# Fitting a nanobody to a bacterial DUF86 protein

The site on this bacterial DUF86 domain-containing protein poses a problem of mixed chemistry. Its helices and adjoining loops set hydrophobic side chains among charged ones, most of them acidic. A binder has to cover nonpolar surface without stranding those charges away from water or a partner.

Target sequence: MSEERILLDYLNDIFESITDIREFISGISREDFFRDKKTIKAVVKSLEVIGEAAGKIPHDVREIYSEIPWQDTIAMRNRLTHEYFGVDLDIIWQTIEEDLPPLEKTVKRMIEEKA

Starting nanobody (VHH): EVQLVESGGGLVQAGGSLRLFCAASGFTVRTGTMAWLRQAPGKRREWVALINSGGGTYYADSVKDRFTISRDNAKNTVSLQMNSLKPEDTAIYFCARPQTLVKDLWGQGTQVTVSS

A model of the two together, with the target as the first chain:
Amino acid sequence: MSEERILLDYLNDIFESITDIREFISGISREDFFRDKKTIKAVVKSLEVIGEAAGKIPHDVREIYSEIPWQDTIAMRNRLTHEYFGVDLDIIWQTIEEDLPPLEKTVKRMIEEKA
Amino acid sequence: EVQLVESGGGLVQAGGSLRLFCAASGFTVRTGTMAWLRQAPGKRREWVALINSGGGTYYADSVKDRFTISRDNAKNTVSLQMNSLKPEDTAIYFCARPQTLVKDLWGQGTQVTVSS
């Protein structure tokens, strides 16, 4: 298995997880999200996948696509699992709204450029 | 402009107490999560205490029952009461506003030194 194929697998994990999150919250309000335990768990899991996959992107690739805040994106997994017991749902919602769209745009471009 | 400024650090004997303050400008401390973190020399920055928008408080195991985070909405400040201080509590303490899971606003930090 080539390094290029392994890289694309991780990029696709990120892209698909963002797509999944968008689908999970499609048509629901912020207030509906806060009351929807099942959707919250699905979103949190998808965010963990994004952070984990970002950590497997090679450093030289991260340097090329420096518009992504790689270290903060990688750290997101630890913040969800270890540091923020009782995580503030406002922060999760704001992450979806502010951080996922530019990440998706750059990851899509990375996939196209490596494919 | 959005800004966090920490104060109240200093030198204290083991077993003593200090109270740290964090003044926020450009946003309201009440409407979101506020946190204290610390970084000892040669160590990673570690989470210490957190207060969420609903007023719930959470603490790292190493400081539980010794430290208390609180919020003063009228002064737009967050504070950290540190009791029963130990030499291992020596660190630069930072106030933070987690804006998203990947974005934080940080202060400059205030030094706390606990001597034996």
């Amino acid at each position: 298995m080539s390094e290029e194929r392994i890289l694309l697998d991780y990029l696709n994990d990120i892209f698909e997880s963002i797509t999944d999150i968008r689908e999970f919250i499609s048509g629901i309000s912020r207030e509906d999200f806060f009351r929807d335990k099942k959707t919250i768990k699905a979103v949190v899991k998808s965010l963990e996948v994004i952070g984990e996959a970002a950590g497997k992107i090679p450093h030289d690739v991260r340097e090329i696509y420096s518009e992504i805040p790689w270290q903060d994106t990688i750290a997101m997994r630890n913040r969800l699992t270890h540091e923020y017991f009782g995580v503030d749902l406002d922060i999760i919602w704001q992450t979806i709204e502010e951080d996922l769209p530019p990440l998706e745009k750059t990851v899509k471009r990375m996939i196209e450029e490596k494919a | 402009e959005v800004q966090l400024v920490e104060s109240g650090g200093g030198l204290v004997q083991a077993g003593g107490s200090l109270r740290l303050f964090c003044a926020a400008s450009g946003f309201t401390v009440r409407t979101g999560t506020m946190a204290w973190l610390r970084q000892a020399p040669g160590k990673r920055r570690e989470w210490v205490a957190l207060i969420n928008s609903g007023g719930g408080t959470y603490y790292a195991d190493s400081v539980k029952d010794r430290f208390t985070i609180s919020r003063d909405n009228a002064k737009n400040t967050v504070s950290l009461q540190m009791n029963s201080l130990k030499p291992e509590d020596t660190a630069i303490y930072f106030c933070a506003r987690p804006q998203t899971l990947v974005k934080d606003l940080w202060g400059q930090g205030t030094q706390v030194t606990v001597s034996s």

Residues are numbered sequentially along each chain, not by an antibody scheme. Every structure and outcome here reflects a prediction model's reading of the interface, not an experiment.

At the start, the binder's CDR3 loop lies against the target's helices, while CDR1, CDR2 and framework residue W47 meet the target between E83 and D88. Each candidate mutates the baseline, the best binder so far, and is compared with it.

## CDR3 and the helical face

The first candidate combines N52→I in CDR2 with L101→F and V102→P in CDR3, and is far inferior by the score. The model cannot place it reliably. In the baseline, N52 only grazes the target, but L101 nestles against the target's M76, L80, I91 and T95, and V102 meets its D72, M76 and D99. A bulky ring might crowd this surface and proline might distort the loop, though the effects cannot be separated.

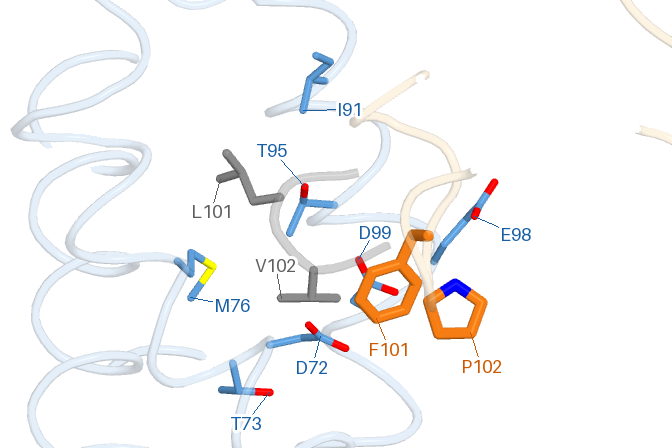
L101→F and V102→P overlaid on the baseline pose near the target's M76, I91 and D99, with old side chains gray, new ones orange and target residues blue. The close-ups each come from a single predicted structure, whose polar contacts are dashed; a bond that most other predictions lack is treated as absent in the text.

With N52→S, T100→V and V102→F, computed binding drops sharply, and no dependable pose emerges. The binder's T100 normally rests on the target's Q94, T95, E98 and D99, hydrogen bonding to D99. Valine has a similar shape but no hydroxyl, a plausible cost alongside the extra bulk at 102.

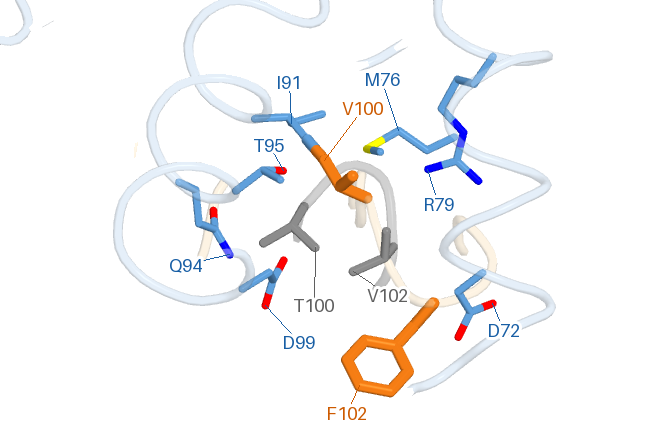
T100→V and V102→F with the target's D72, M76, T95 and D99.

Q99→T alone, in CDR3, is predicted to bind much more weakly. The binding mode becomes uncertain, although the glutamine merely brushes the target's I91 and Q94. Such slight contact does not explain the result.

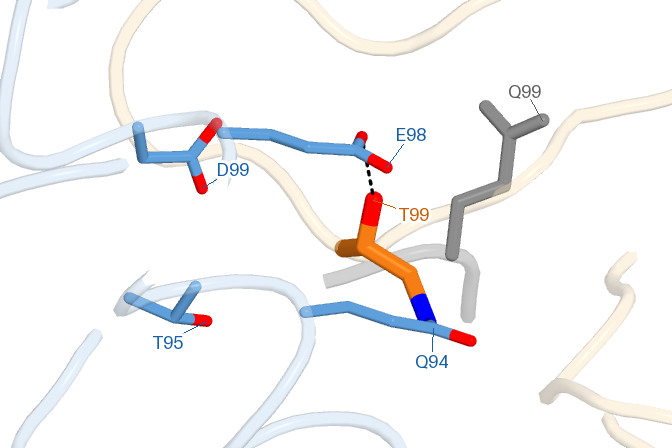
Q99→T beside the target's Q94, T95, E98 and D99.

## CDR2 and the neighbouring loops

Y58→N in CDR2, together with Q99→V and K103→R in CDR3, leaves computed binding about level, so the baseline stays. The tyrosine lay on the target's F85 and G86; asparagine instead meets E83 and hydrogen bonds to Y84. The binder's V99 is as peripheral as the glutamine was. Its R103 keeps a salt bridge to the target's E98 but not D99, and its T100 loses touch with E98. Gains and losses may cancel.

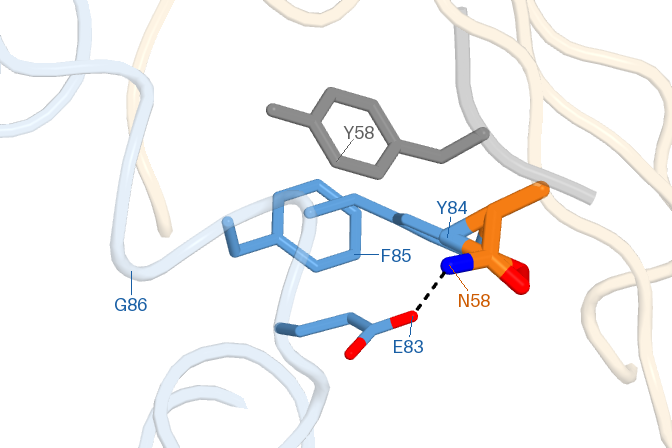
Y58→N among the target's E83, Y84, F85 and G86.

A candidate carrying T33→R, Y58→L and L101→E is far inferior by the score and has no trustworthy pose. It removes the CDR1 threonine that hydrogen bonds to the target's D88, replaces the CDR2 ring, and puts a charge where leucine met hydrophobic surface. Burying glutamate is probably costly, but it is not tested alone.

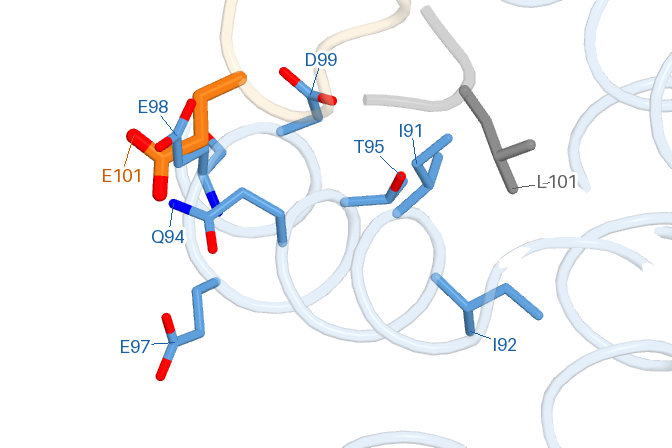
L101→E overlaid on the baseline pose near the target's I91, I92 and T95.

Computed binding falls steeply with T100→N, and the model settles on no clear pose. Asparagine can hydrogen bond, so polarity alone seems insufficient here. Threonine's compact branch and hydroxyl probably let it both fit the target's helix and reach D99.

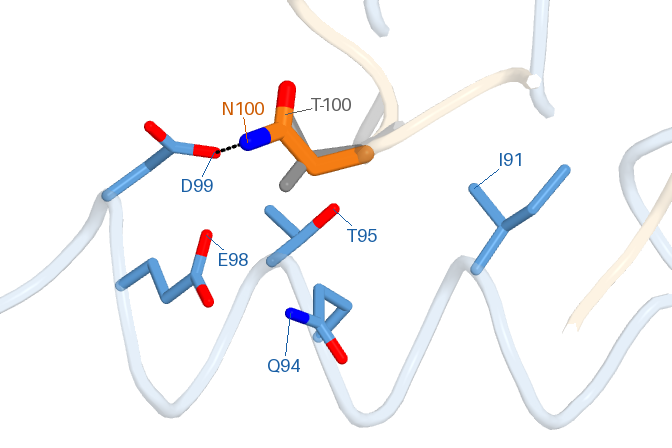
T100→N near the target's Q94, T95, E98 and D99.

Y58→D is predicted to bind more weakly, with its placement in doubt. The ring that covered the target's F85 and G86 gives way to a short acid. Since similarly sized asparagine is tolerated in combination, negative charge near the target's E83 may be the difficulty.

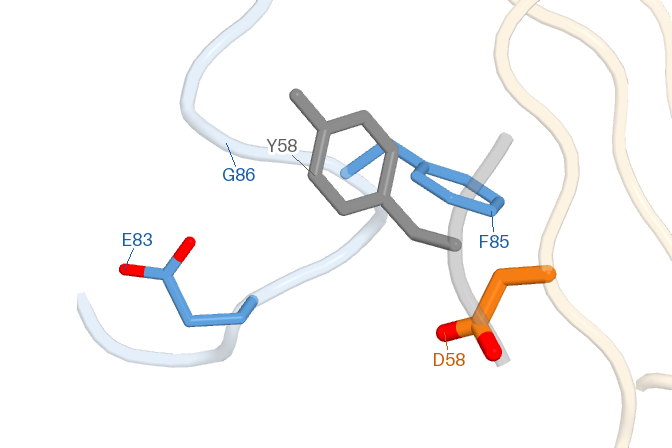
Y58→D near the target's E83, F85 and G86.

L101→T is far inferior by the score and yields no convincing complex. Threonine could in principle keep leucine's backbone hydrogen bonds to the target's R79 and T95, but it is shorter and more polar. The hydrophobic patch around the target's M76, L80 and I91 appears to need leucine's reach and shape.

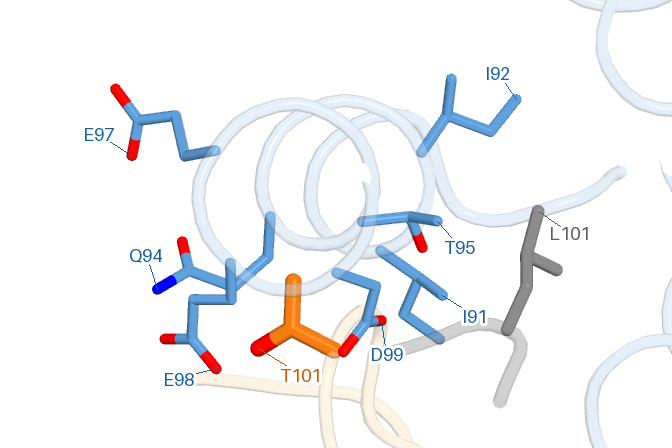
L101→T overlaid on the baseline pose near the target's I91, I92 and T95.

Combining T33→R, L50→N and P98→V, one mutation in each CDR, sends computed binding far down. No reliable pose remains. The binder's L50 has no consistent target contact and its P98 just skims the target's R79 and I91. Losing the threonine's bond to the target's D88, or proline's restraint on CDR3, could contribute.

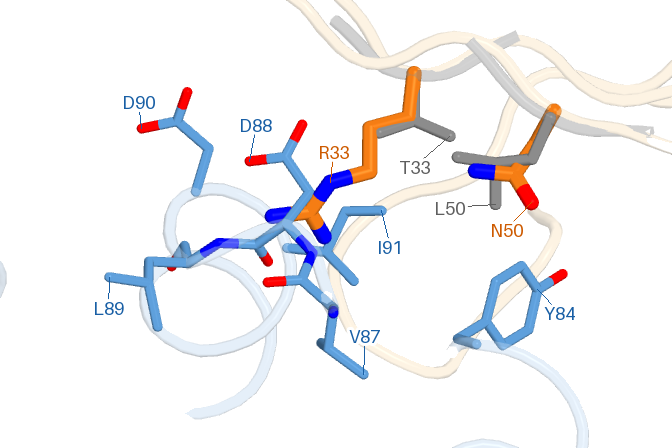
T33→R and L50→N overlaid on the baseline pose near the target's Y84, V87 and D88.

L50→R by itself is predicted to bind much more weakly, again without a settled pose. The leucine has no lasting target contact to lose, so contacts offer no explanation. It may support neighbouring binder residues in a space unsuited to a long, charged chain.

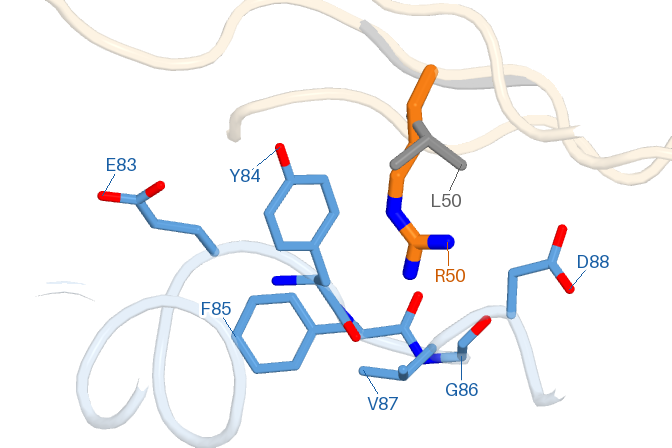
L50→R overlaid on the baseline pose beside the target's E83 to D88.

For L50→V, T100→K and V102→N, computed binding goes down and the pose is uncertain. Lysine might seem suited to the target's acidic E98 and D99, but it replaces threonine's close fit. Asparagine also puts a polar group where valine met the target's M76, and the smaller CDR2 residue adds another unknown.

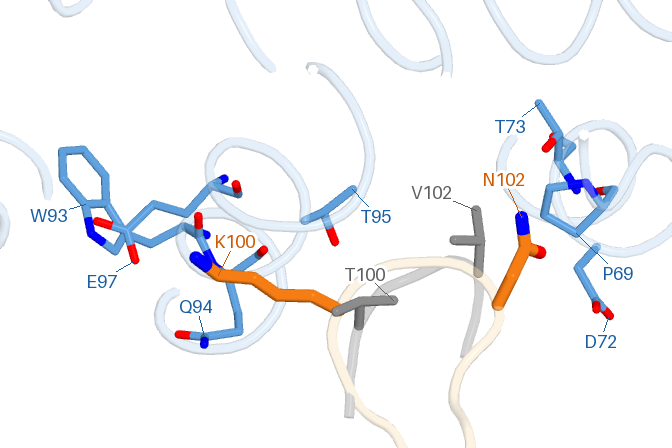
T100→K and V102→N overlaid on the baseline pose near the target's D72, Q94 and T95.

## Around the target's charged residues

Q99→T, V102→I and D104→V, all in CDR3, make a candidate that is superior by the score and becomes the baseline. Isoleucine keeps valine's contacts and also reaches the target's T73, while the binder's P98 settles onto the target's I91. V104 gives up aspartate's salt bridge to the target's R79, which is evidently dispensable here. The binder's T99 stays peripheral. No single mutation can take the credit, but Q99→T, so damaging alone, clearly depends on context.

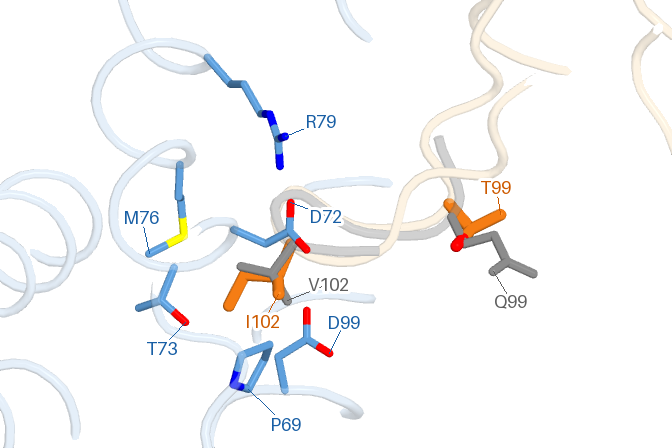
V102→I and Q99→T with the target's D72, T73, M76 and D99.

K103→S makes little difference to predicted binding and is not kept. Lysine's salt bridges to the target's E98 and D99 shrink to a glancing contact with D99, and the binder's Y58 leaves the target's G86. New packing may compensate: the binder's W47 meets the target's Y84, and its P98 and V104 meet F85.

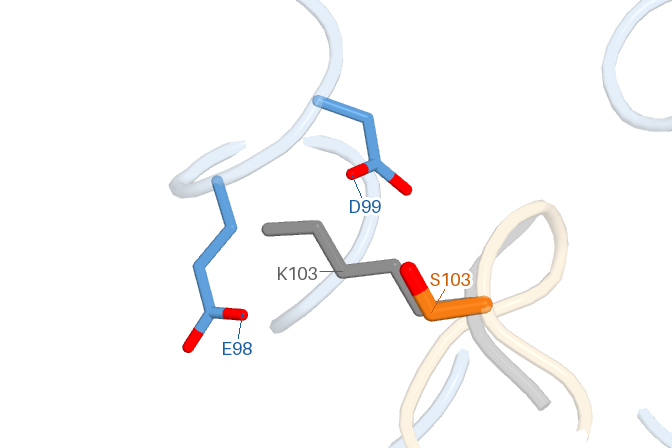
K103→S opposite the target's E98 and D99.

With K103→R, computed binding goes up, and the arginine is carried forward. It retains the salt bridges to the target's E98 and D99, perhaps with better geometry from its broad guanidinium group. Elsewhere, the binder's L37 meets the target's E83 and F85 and its R45 pairs with E83, while its Y58 and T100 lose G86 and E98 respectively. The benefit may thus be partly indirect, and it was not evident in the earlier combination containing this mutation.

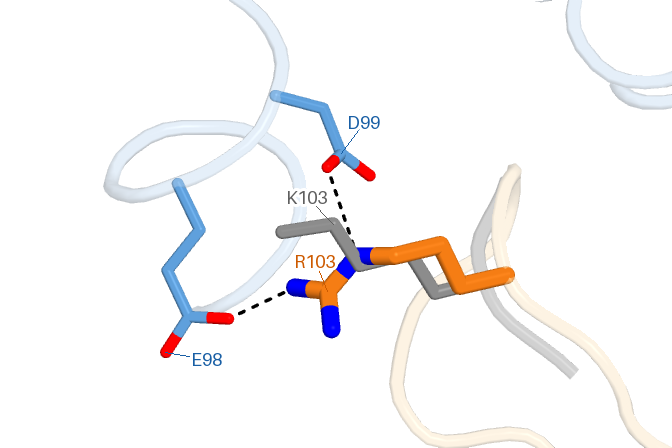
K103→R opposite the target's E98 and D99.

N52→M is predicted to bind more tightly and joins the baseline. Asparagine scarcely reached the target's D88, whereas methionine lies against it, and the binder's L50 now meets the target's Y84. A longer, flexible side chain plausibly fills space beside CDR2. Isoleucine and serine appeared here only alongside CDR3 mutations, so they give no clean comparison.

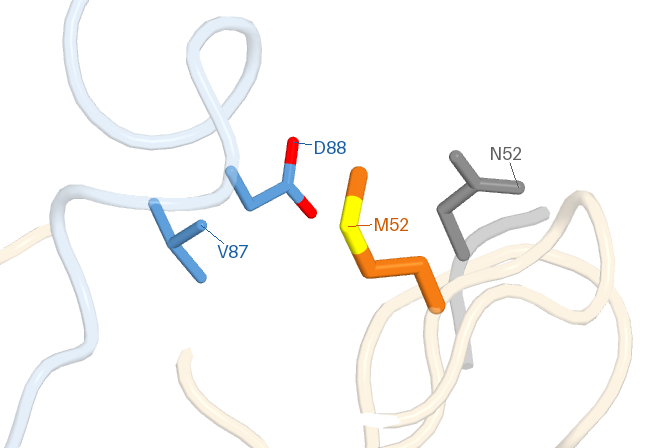
N52→M beside the target's V87 and D88.

## The surfaces near the target's D99 and F85

Y58→F, T100→G and R103→M together are far inferior by the score. Phenylalanine loses the hold that tyrosine by now has on the target's Y84 and V87. Glycine forfeits threonine's packing and its hydrogen bond to the target's D99, and methionine touches D99 but cannot form salt bridges. New backbone hydrogen bonds from the binder's I102 and M103 to D99 apparently do not make up for these losses.

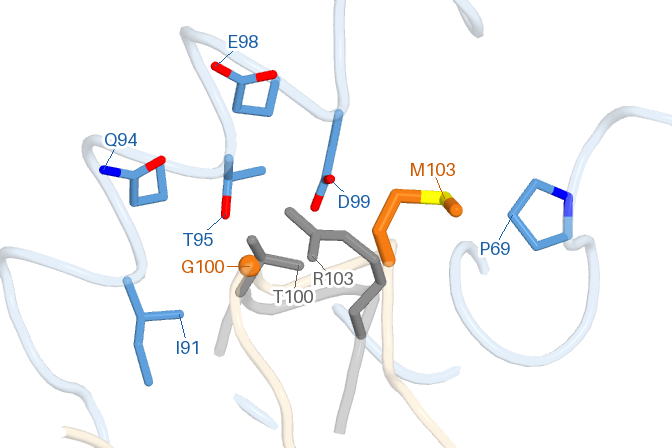
T100→G and R103→M near the target's T95, E98 and D99.

Computed binding rises with A35→S, I102→V and V104→F, and all are carried forward. In CDR1, serine packs against the target's F85, which alanine only grazed. The restored valine meets the target's P69, D72 and D99, giving up T73, M76 and a backbone bond to R79. Phenylalanine offers the target's R79 and F85 a broader, aromatic surface than valine did.

The binder's W47 and L50 also reach the target's F85, and its M52 reaches V87, while its L37 and R45 contacts disappear. Fuller enclosure of F85 is a reasonable explanation, though no mutation is isolated.

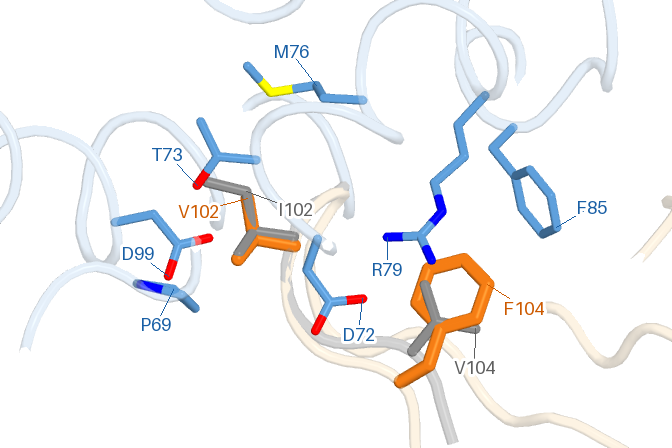
I102→V and V104→F with the target's P69, D72, R79 and F85.

T33→A, V102→T and F104→V give a candidate predicted to bind far more weakly. Alanine meets the target's G86 but loses threonine's contact with F85 and hydrogen bond to D88. T102 gains a hydrogen bond to the target's D99, while V104 keeps F85 but lets go of R79. The binder's S35 and W47 also leave the target's F85, suggesting that looser packing there outweighs the new bond.

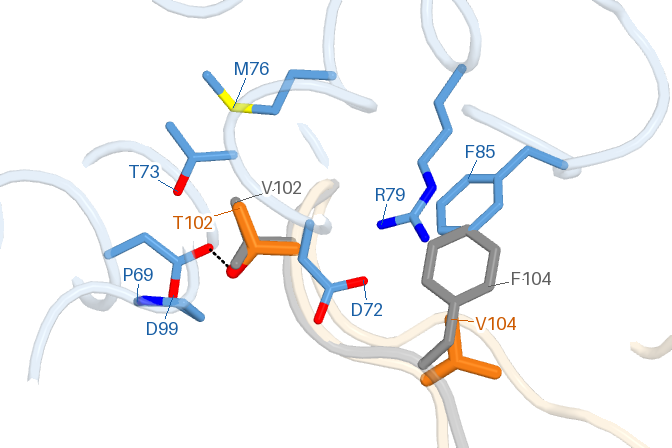
V102→T and F104→V with the target's M76, R79, F85 and D99.

With P98→M, T100→L and R103→H, computed binding goes down heavily and no credible pose is found. The proline had packed against the target's F85 and I91. Leucine cannot supply threonine's hydrogen bond to the target's D99, and histidine, shorter and mostly neutral, is a poor stand-in for arginine opposite E98 and D99. Any of these could contribute.

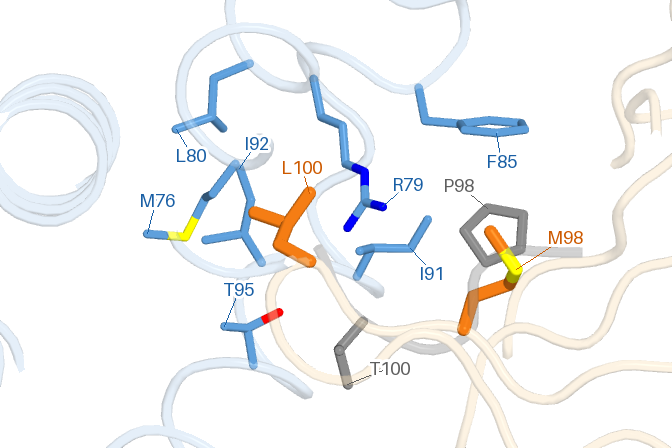
T100→L and P98→M near the target's M76, F85, I91 and T95.

## What this target favors

The best design overall carries A35→S, N52→M, Q99→T, K103→R and D104→F. It is predicted to bind far more tightly than the start, with a confidently modelled interface.

Final sequence: EVQLVESGGGLVQAGGSLRLFCAASGFTVRTGTMSWLRQAPGKRREWVALIMSGGGTYYADSVKDRFTISRDNAKNTVSLQMNSLKPEDTAIYFCARPTTLVRFLWGQGTQVTVSS

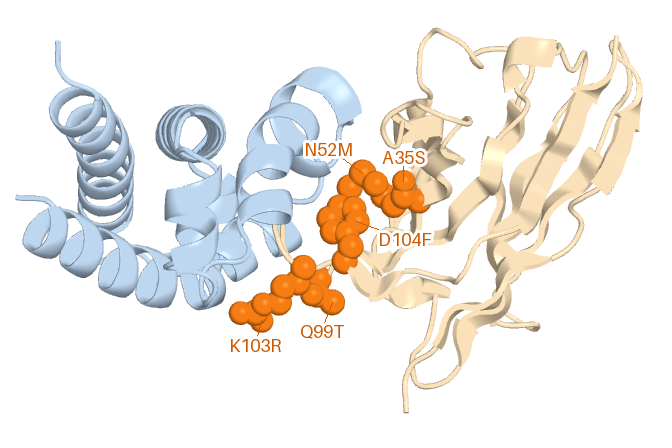
The whole final complex, with the target pale blue, the binder pale orange and side chains that differ from the start as orange spheres.

The predictions favor a closely fitted CDR3: leucine at 101 for the target's hydrophobic M76, L80, I91 and I92, threonine at 100 to hydrogen bond with its D99, and valine or isoleucine at 102. Arginine at 103 suits the target's E98 and D99, although serine's showing suggests that charge is not essential.

They also favor surrounding the target's F85 with the binder's T33, S35, W47, L50, P98 and aromatic F104, although several of these are judged only in combination. The binder's T33 supplies a hydrogen bond to the target's D88, while its M52 and Y58 cover the stretch from Y84 to D88.

The predictions argue against replacing the binder's T100 or L101, placing arginine at 50 or an acid at 58, and assuming that a residue with little target contact is free to change.